Designing an antibody against the ribonuclease VapC

This site on the bacterial ribonuclease VapC poses a mixed chemical problem. Its helices and a short loop place hydrophobic side chains and exposed backbone beside both acidic and basic residues, so an antibody Fv has to cover greasy surface while accommodating charge. All structures here are models, and every effect on binding is predicted from them rather than measured.

Target sequence: MRLVLDTNIYIDFGQGKEEVVDLIAGQSTEVLLPVIVLGELFYGFQKGSKSADNETTFRRFVTELGVSIIDVDEEVARKYSLIYSALSAKGTPIPINDVWIAACCMSVGGTLLTRDRHFEHIEQIDKIILGQ

Starting Fv: VH: QVQLQQSDAELVKPGASVKISCKASGYIFFFHFMHWAKQKPEQGLEWIGYIYPFQGEIKYNEKFKGKATLTADKSSSTAYMQLNSLTSEDSAVYFCKRNWRGHWGQGTTLTVSS VL: DIQMTQSPASLSVSVGETVTITCRASENIDGKLAWYQQKQGKSPQLLVYAASNLADGVPSRFSGSGSGTQYSLKINSLQSEDFGSYYCQHYEDRTVTFGGGTRLEIK

This is the structural model for those sequences.
Amino acid sequence: MRLVLDTNIYIDFGQGKEEVVDLIAGQSTEVLLPVIVLGELFYGFQKGSKSADNETTFRRFVTELGVSIIDVDEEVARKYSLIYSALSAKGTPIPINDVWIAACCMSVGGTLLTRDRHFEHIEQIDKIILGQ
Amino acid sequence: QVQLQQSDAELVKPGASVKISCKASGYIFFFHFMHWAKQKPEQGLEWIGYIYPFQGEIKYNEKFKGKATLTADKSSSTAYMQLNSLTSEDSAVYFCKRNWRGHWGQGTTLTVSS
Amino acid sequence: DIQMTQSPASLSVSVGETVTITCRASENIDGKLAWYQQKQGKSPQLLVYAASNLADGVPSRFSGSGSGTQYSLKINSLQSEDFGSYYCQHYEDRTVTFGGGTRLEIK
């Protein structure tokens, strides 16, 4: 399974939330991160007092799980336009970063792992939405 | 299947040290907490502490600070607990466990006898 | 630190009876509670996780309930194999607190 993570799921993984760890660290699981999630994580690291430790932990996560980064290119931008148009037509706006995360997920044919129910409105991607 | 295989029973003299092992299989050891518990004969369970290899994090119940030392070896997927300065009060069954879905090792009986 | 108060400490009952064991937490634990059965000389075995979910292979005569600070394990129509010790456990990723245990004996 190609599992695409949002920012809060990475944070949960780092905290050792066992439901999340069990899904992400599965034997047949390929783990991917949209570059937008990296931007959110790096901003969060800068706000905390443990920036260097958080960066080291993140690099260990990437290395140990063989995490792939999903860049934003022209094809992702086309997916963004498609998803945004569908959300507008339905009158169900979501945060712009979440639309980009979904576009990255769509472009790689992944399944988005999230706790955010906003993604229920995006029919173009497969999702696993965890409870709070 | 998640399995936690502990080392064999130990019979030791007071003042000695012992190192109990817990070998994990059926999951990725490095990313999960490993907890340890103590149970004296016909008594309840006491939490000793945990090790979280991914973060290099270790926490002890205050009662066991200085008594227990927790370590882990990623390459062998094995957690260890060393117990120091043994007394008869340390005679018990010791368990390793995960919290998620309640997996336990089979227990290691420690007998401290003069 | 969270304290878990389990009651009763022991209980003598007959096969076929219904039993309720309780655990009280010193503060809200949001259903993060497990129940274990321990046979003499064995490690504890999971019965219930997340307060109310039966573990795989556990008979339906067992049920867990509760929220906040009050939790219960109910055993309907006791069978001879149900005698032993029972423990509640509060868990977080970084904490474990056990109840004092309940010894369930044949009357």

Numbering is sequential along each chain. Antibody residues are marked heavy or light, and all others belong to the target. Each variant is compared with the parent sequence, the best design up to that point.

The first variant changes heavy isoleucine 28 to phenylalanine, heavy phenylalanine 30 to leucine, heavy phenylalanine 31 to tyrosine and heavy phenylalanine 54 to threonine. The old side chains cover Ala25 and a patch formed by Phe13, Thr57, Arg60, Phe61, Glu64 and Leu65. Predicted affinity is much lower. No reliable pose emerges, perhaps because so much hydrophobic packing is disturbed at once.

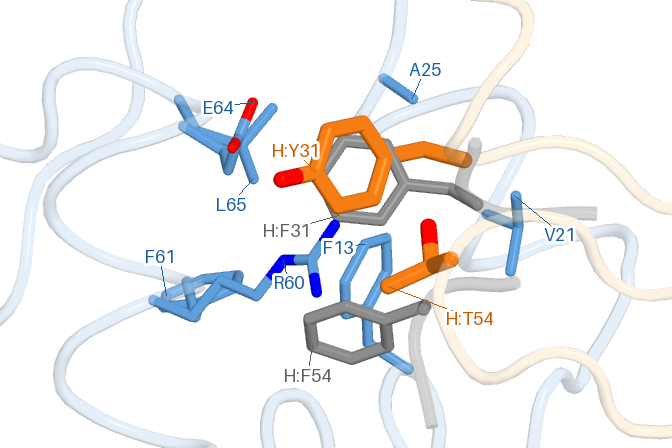
Heavy Phe31 to tyrosine and Phe54 to threonine near target Phe13, Phe61 and Leu65, with old side chains gray, new ones orange and target residues blue. These views use one predicted model apiece and draw its polar contacts as dashes; only those that persist from model to model count as bonds in the text.

Another variant takes heavy histidine 32 to tryptophan, heavy phenylalanine 54 to glutamine and heavy tryptophan 100 to arginine. The histidine touches Val21, the phenylalanine lies against Phe13 and Phe61, and the tryptophan rests on Glu18 and Glu19. It ranks far lower and cannot be placed with confidence. Polar glutamine may suit the aromatic patch poorly, though any of the edits could be responsible.

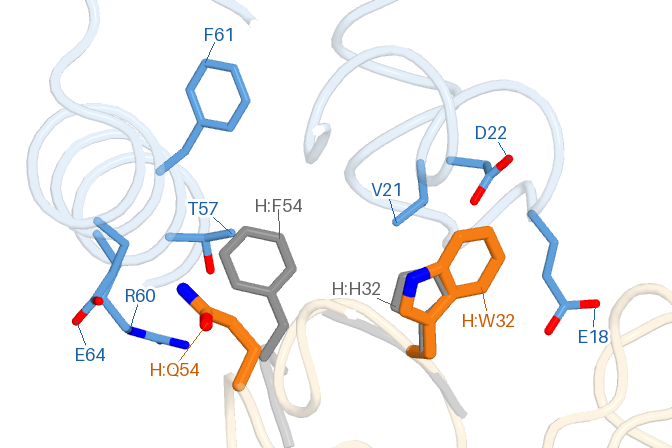
Heavy Phe54 to glutamine and His32 to tryptophan, overlaid on the parent's pose near target Val21, Arg60 and Phe61.

Heavy tryptophan 100 to aspartate, made alone, replaces the residue that covers Glu18 and Glu19 and hydrogen-bonds to Glu18 through its backbone. This is expected to hurt binding. The pose is uncertain, but trading a broad ring for a negative charge beside two glutamates is a plausible cost.

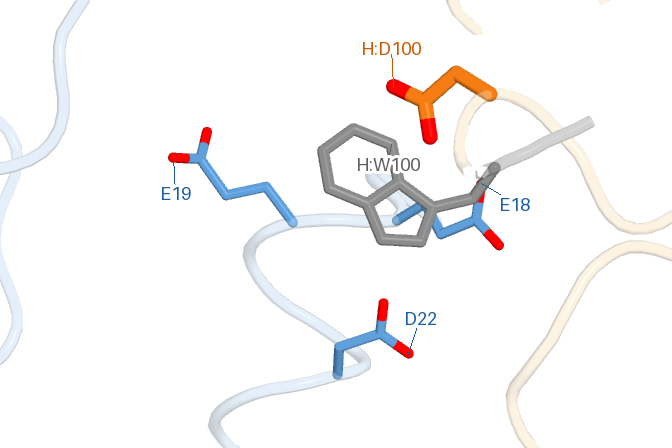
Heavy Trp100 to aspartate beside target Glu18, Glu19 and Asp22.

Heavy histidine 32 to phenylalanine is paired with light arginine 94 to leucine, altering the contact with Val21 and the side chain that bonds to the backbone of Gln15. The result is expected to be a much weaker binder. Its placement is unresolved, although neither new side chain can form a conventional hydrogen bond, which may matter.

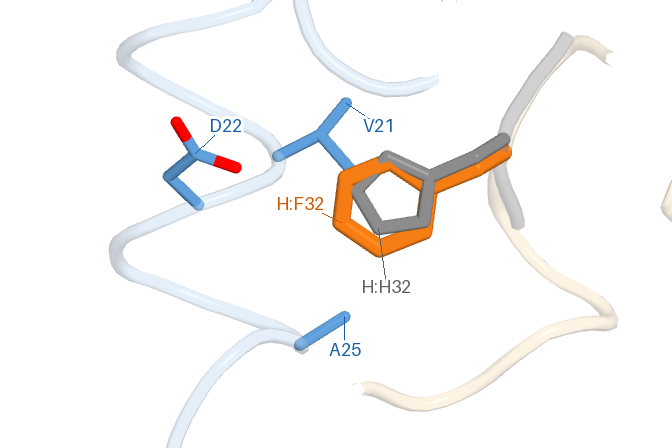
Heavy His32 to phenylalanine near target Val21, Asp22 and Ala25.

Heavy histidine 32 to tyrosine is combined with heavy tryptophan 100 to aspartate, changing the residues over Val21 and the two glutamates. Predicted affinity is higher, and this becomes the parent sequence. Heavy Tyr32 keeps the Val21 contact and adds a hydrogen bond to Asp22, while heavy Arg101 now lies against Glu18. Heavy Asp100 sits near the like charge of Glu18 and ranks lower alone, so the tyrosine probably supplies the gain.

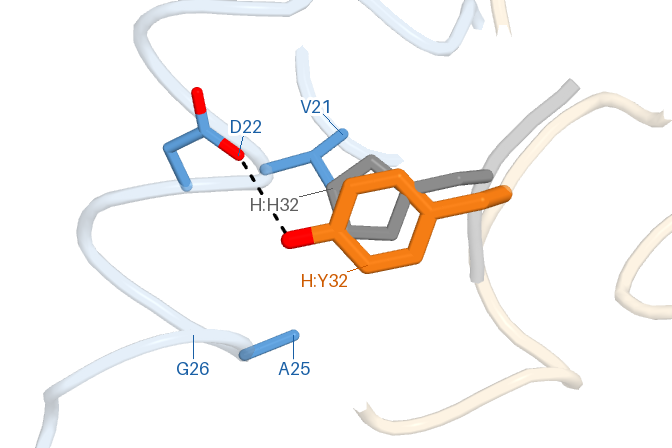
Heavy His32 to tyrosine near target Val21 and Asp22.

The next edits are heavy tyrosine 32 to arginine, light aspartate 93 to phenylalanine and light arginine 94 to tryptophan. The outgoing residues bond to Asp22, Lys17 and the Gln15 backbone, respectively. Together the edits are expected to reduce affinity sharply. No dependable pose results, and disturbing three polar links at once may be the reason.

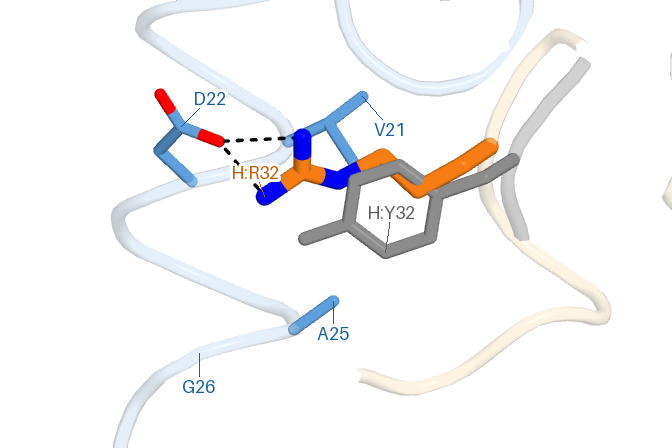
Heavy Tyr32 to arginine near target Val21 and Asp22.

Heavy phenylalanine 30 to leucine and heavy phenylalanine 31 to threonine replace one ring lying on Arg60 and Glu64 and another touching Phe13, Ala25, Glu64 and Leu65. This variant ranks far lower, with no settled binding geometry. The smaller side chains may leave the patch poorly covered.

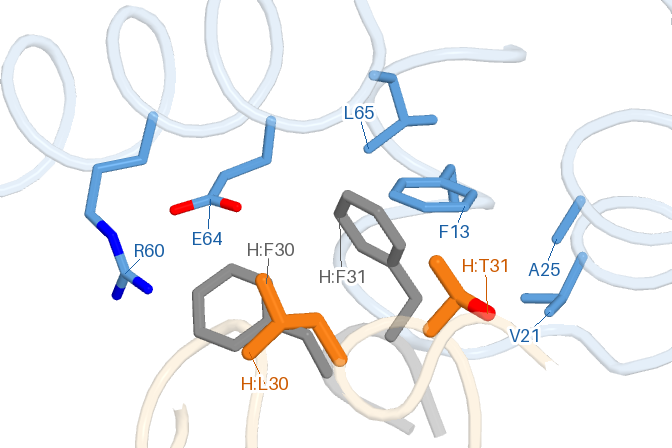
Heavy Phe31 to threonine and Phe30 to leucine near target Phe13, Arg60, Glu64 and Leu65.

Heavy proline 53 to leucine alters a CDR-H2 residue with no consistent target contact. The edit is expected to help and is carried forward. The leucine only grazes Arg60, heavy Tyr32 gains contact with Glu18, and light Arg94 loses its bond to Gln15. These contacts do not clearly explain the gain, though removing proline may let the loop adjust.

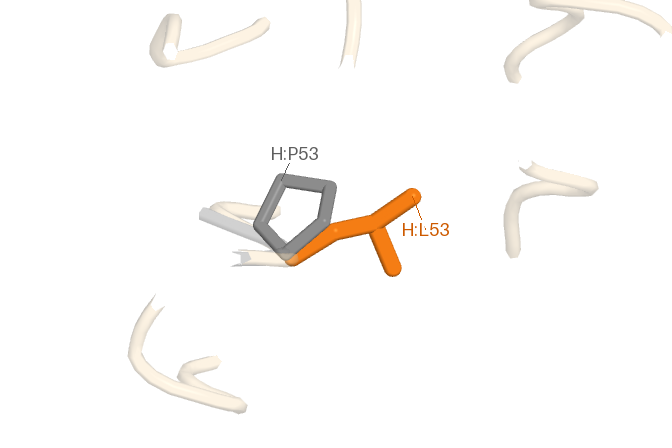
Heavy Pro53 to leucine, with no target residue near enough to be drawn.

One variant combines heavy tyrosine 32 to phenylalanine, heavy leucine 53 to isoleucine, heavy arginine 98 to glutamine and heavy aspartate 100 to leucine. The tyrosine bonds to Asp22, the arginine forms salt bridges with Glu18 and Asp22, the leucine brushes Arg60 and the aspartate abuts Glu18. Predicted affinity is far lower. The model finds no convincing pose, possibly because Asp22 loses both the hydroxyl and the positive charge.

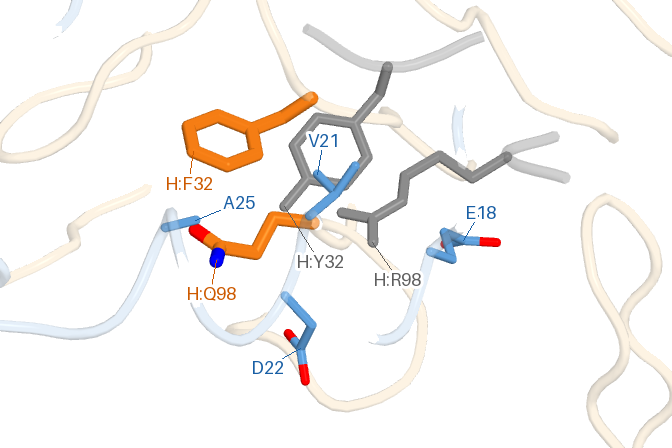
Heavy Tyr32 to phenylalanine and Arg98 to glutamine near target Glu18 and Asp22.

Heavy glycine 56 to aspartate and heavy asparagine 99 to glycine come with light lysine 32 to glutamate and light arginine 94 to lysine. The asparagine's backbone bonds to Glu18, the arginine skims Gly14 and Gln15, and the other two make no lasting contact. The set is expected to enhance affinity and enters the parent sequence. Heavy Asp56 forms a salt bridge with Arg60, light Glu32 approaches Lys17, and light Lys94 bonds to Gln15 through its own backbone, while heavy Gly99 makes little contact. Better charge matching is a likely reason, but no edit is isolated.

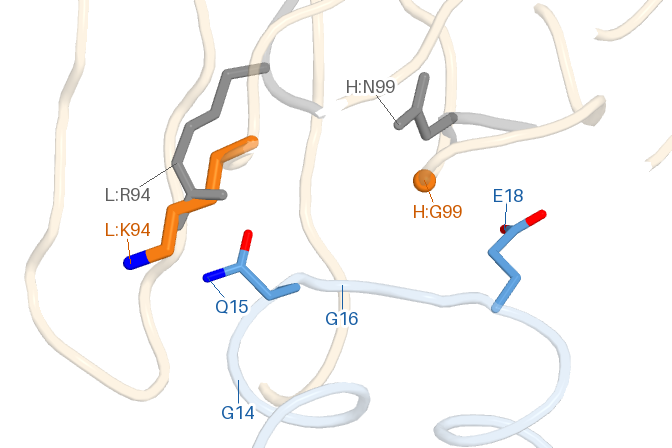
Light Arg94 to lysine and heavy Asn99 to glycine near target Gln15, Gly16 and Glu18.

Heavy phenylalanine 30 to isoleucine, heavy phenylalanine 33 to leucine and light glutamate 92 to tyrosine follow. The first ring now rests on Glu64 and the second on Gln15 and Gly16, while the glutamate has no regular partner. This variant ranks higher, and all three edits are kept. Heavy Ile30 reaches both Arg60 and Glu64, heavy Leu33 only brushes Gly16, and light Tyr92 makes no stable contact. Heavy Phe31 and heavy Tyr52 regain contacts with Phe13, suggesting a better overall fit.

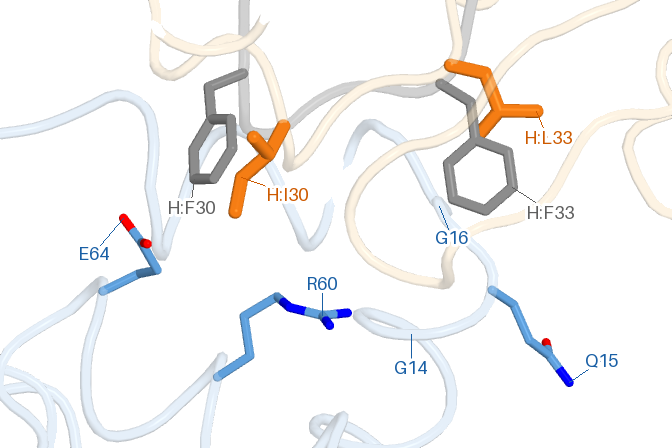
Heavy Phe33 to leucine and Phe30 to isoleucine near target Gly16, Arg60 and Glu64.

Heavy isoleucine 30 to glutamate, heavy phenylalanine 31 to leucine and heavy phenylalanine 54 to serine change the side chains spanning Phe13, Arg60, Phe61, Glu64 and Leu65. A much weaker binder is expected. Heavy Glu30 has no steady partner, heavy Leu31 misses Glu64 and Leu65, and heavy Ser54 scarcely reaches the surface. Two hydrogen bonds to the Gly14 backbone also vanish, so the lost packing may loosen neighboring contacts.

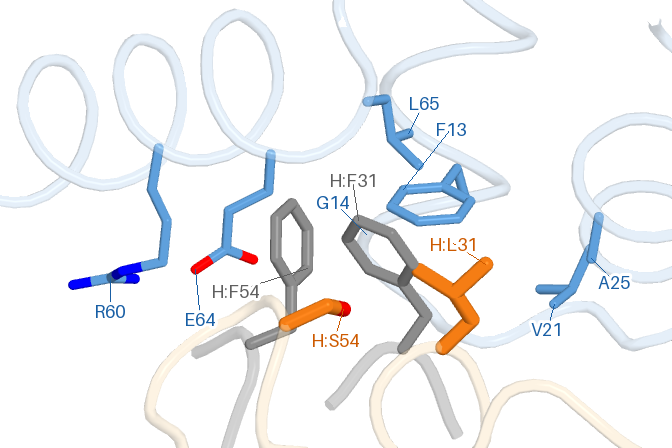
Heavy Phe31 to leucine and Phe54 to serine near target Phe13, Arg60 and Leu65.

A further variant has heavy phenylalanine 31 to isoleucine, heavy tyrosine 52 to asparagine, heavy leucine 53 to tyrosine and light glutamate 32 to aspartate. In the parent, these residues respectively cover the Phe13 patch, bond to the Phe13 and Gly14 backbone, graze Arg60 and form a salt bridge with Lys17. The combination is expected to hurt badly. Heavy Ile31 touches Val21 but loses Glu64 and Leu65, heavy Asn52 keeps only the Gly14 bond, and heavy Tyr53 still just grazes Arg60. Light Asp32 misses Lys17, and heavy Lys74 loses its salt bridge with Glu64. Shorter side chains seem to lack the necessary reach.

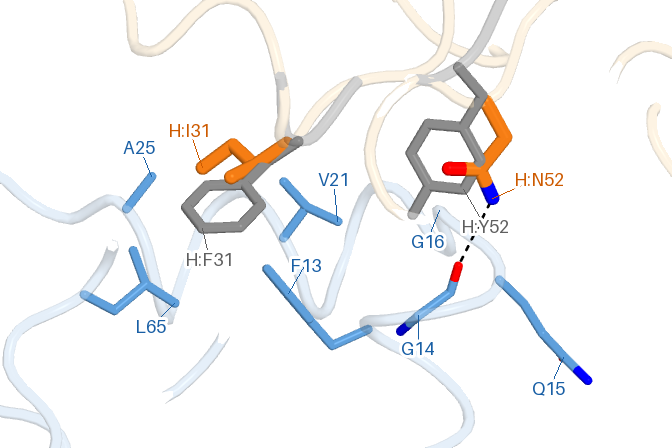
Heavy Phe31 to isoleucine and Tyr52 to asparagine near target Phe13, Gly14 and Leu65.

Heavy arginine 101 to tyrosine replaces a side chain lying against Glu18. Predicted affinity is lower. The tyrosine keeps that contact and adds a backbone hydrogen bond, but heavy Phe31 loses Ala25 and heavy Tyr32 loses Glu18. Removing a positive charge near Glu18 and heavy Asp100 probably outweighs the new bond.

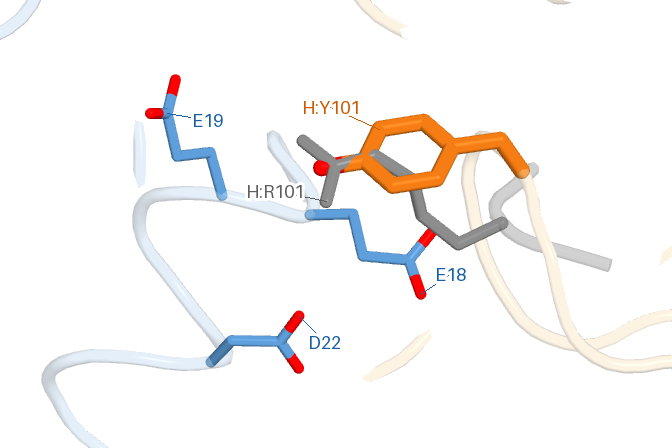
Heavy Arg101 to tyrosine near target Glu18, Glu19 and Asp22.

The best design has a confidently modelled interface and ranks far higher than the start. It carries heavy Ile30, Tyr32, Leu33, Leu53, Asp56, Gly99 and Asp100, with light Glu32, Tyr92 and Lys94.

Final Fv: VH: QVQLQQSDAELVKPGASVKISCKASGYIFIFYLMHWAKQKPEQGLEWIGYIYLFQDEIKYNEKFKGKATLTADKSSSTAYMQLNSLTSEDSAVYFCKRGDRGHWGQGTTLTVSS VL: DIQMTQSPASLSVSVGETVTITCRASENIDGELAWYQQKQGKSPQLLVYAASNLADGVPSRFSGSGSGTQYSLKINSLQSEDFGSYYCQHYYDKTVTFGGGTRLEIK

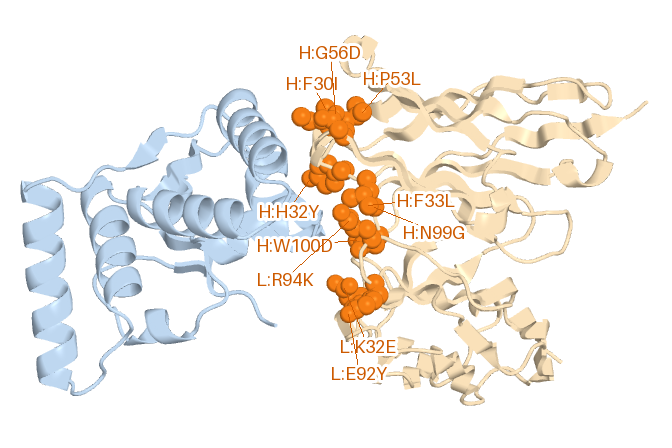
The final complex, with the target pale blue, the binder pale orange and side chains that differ from the start as orange spheres.

The predictions favor phenylalanines at heavy 31 and 54 over the patch of Phe13, Phe61 and Leu65, with isoleucine at heavy 30 alongside. They favor tyrosine at heavy 32 to cover Val21 and bond to Asp22, and tyrosine at heavy 52, supported by heavy Gln55, to engage the backbone around Gly14. The preferred charges complement the target: heavy Arg98 and Arg101 by Glu18, heavy Lys74 by Glu64, heavy Asp56 by Arg60 and light Glu32 by Lys17. They disfavor shrinking the two central phenylalanines, shortening side chains that reach polar partners, and removing positive charge near Glu18 and Asp22, although much of this evidence comes from combined edits.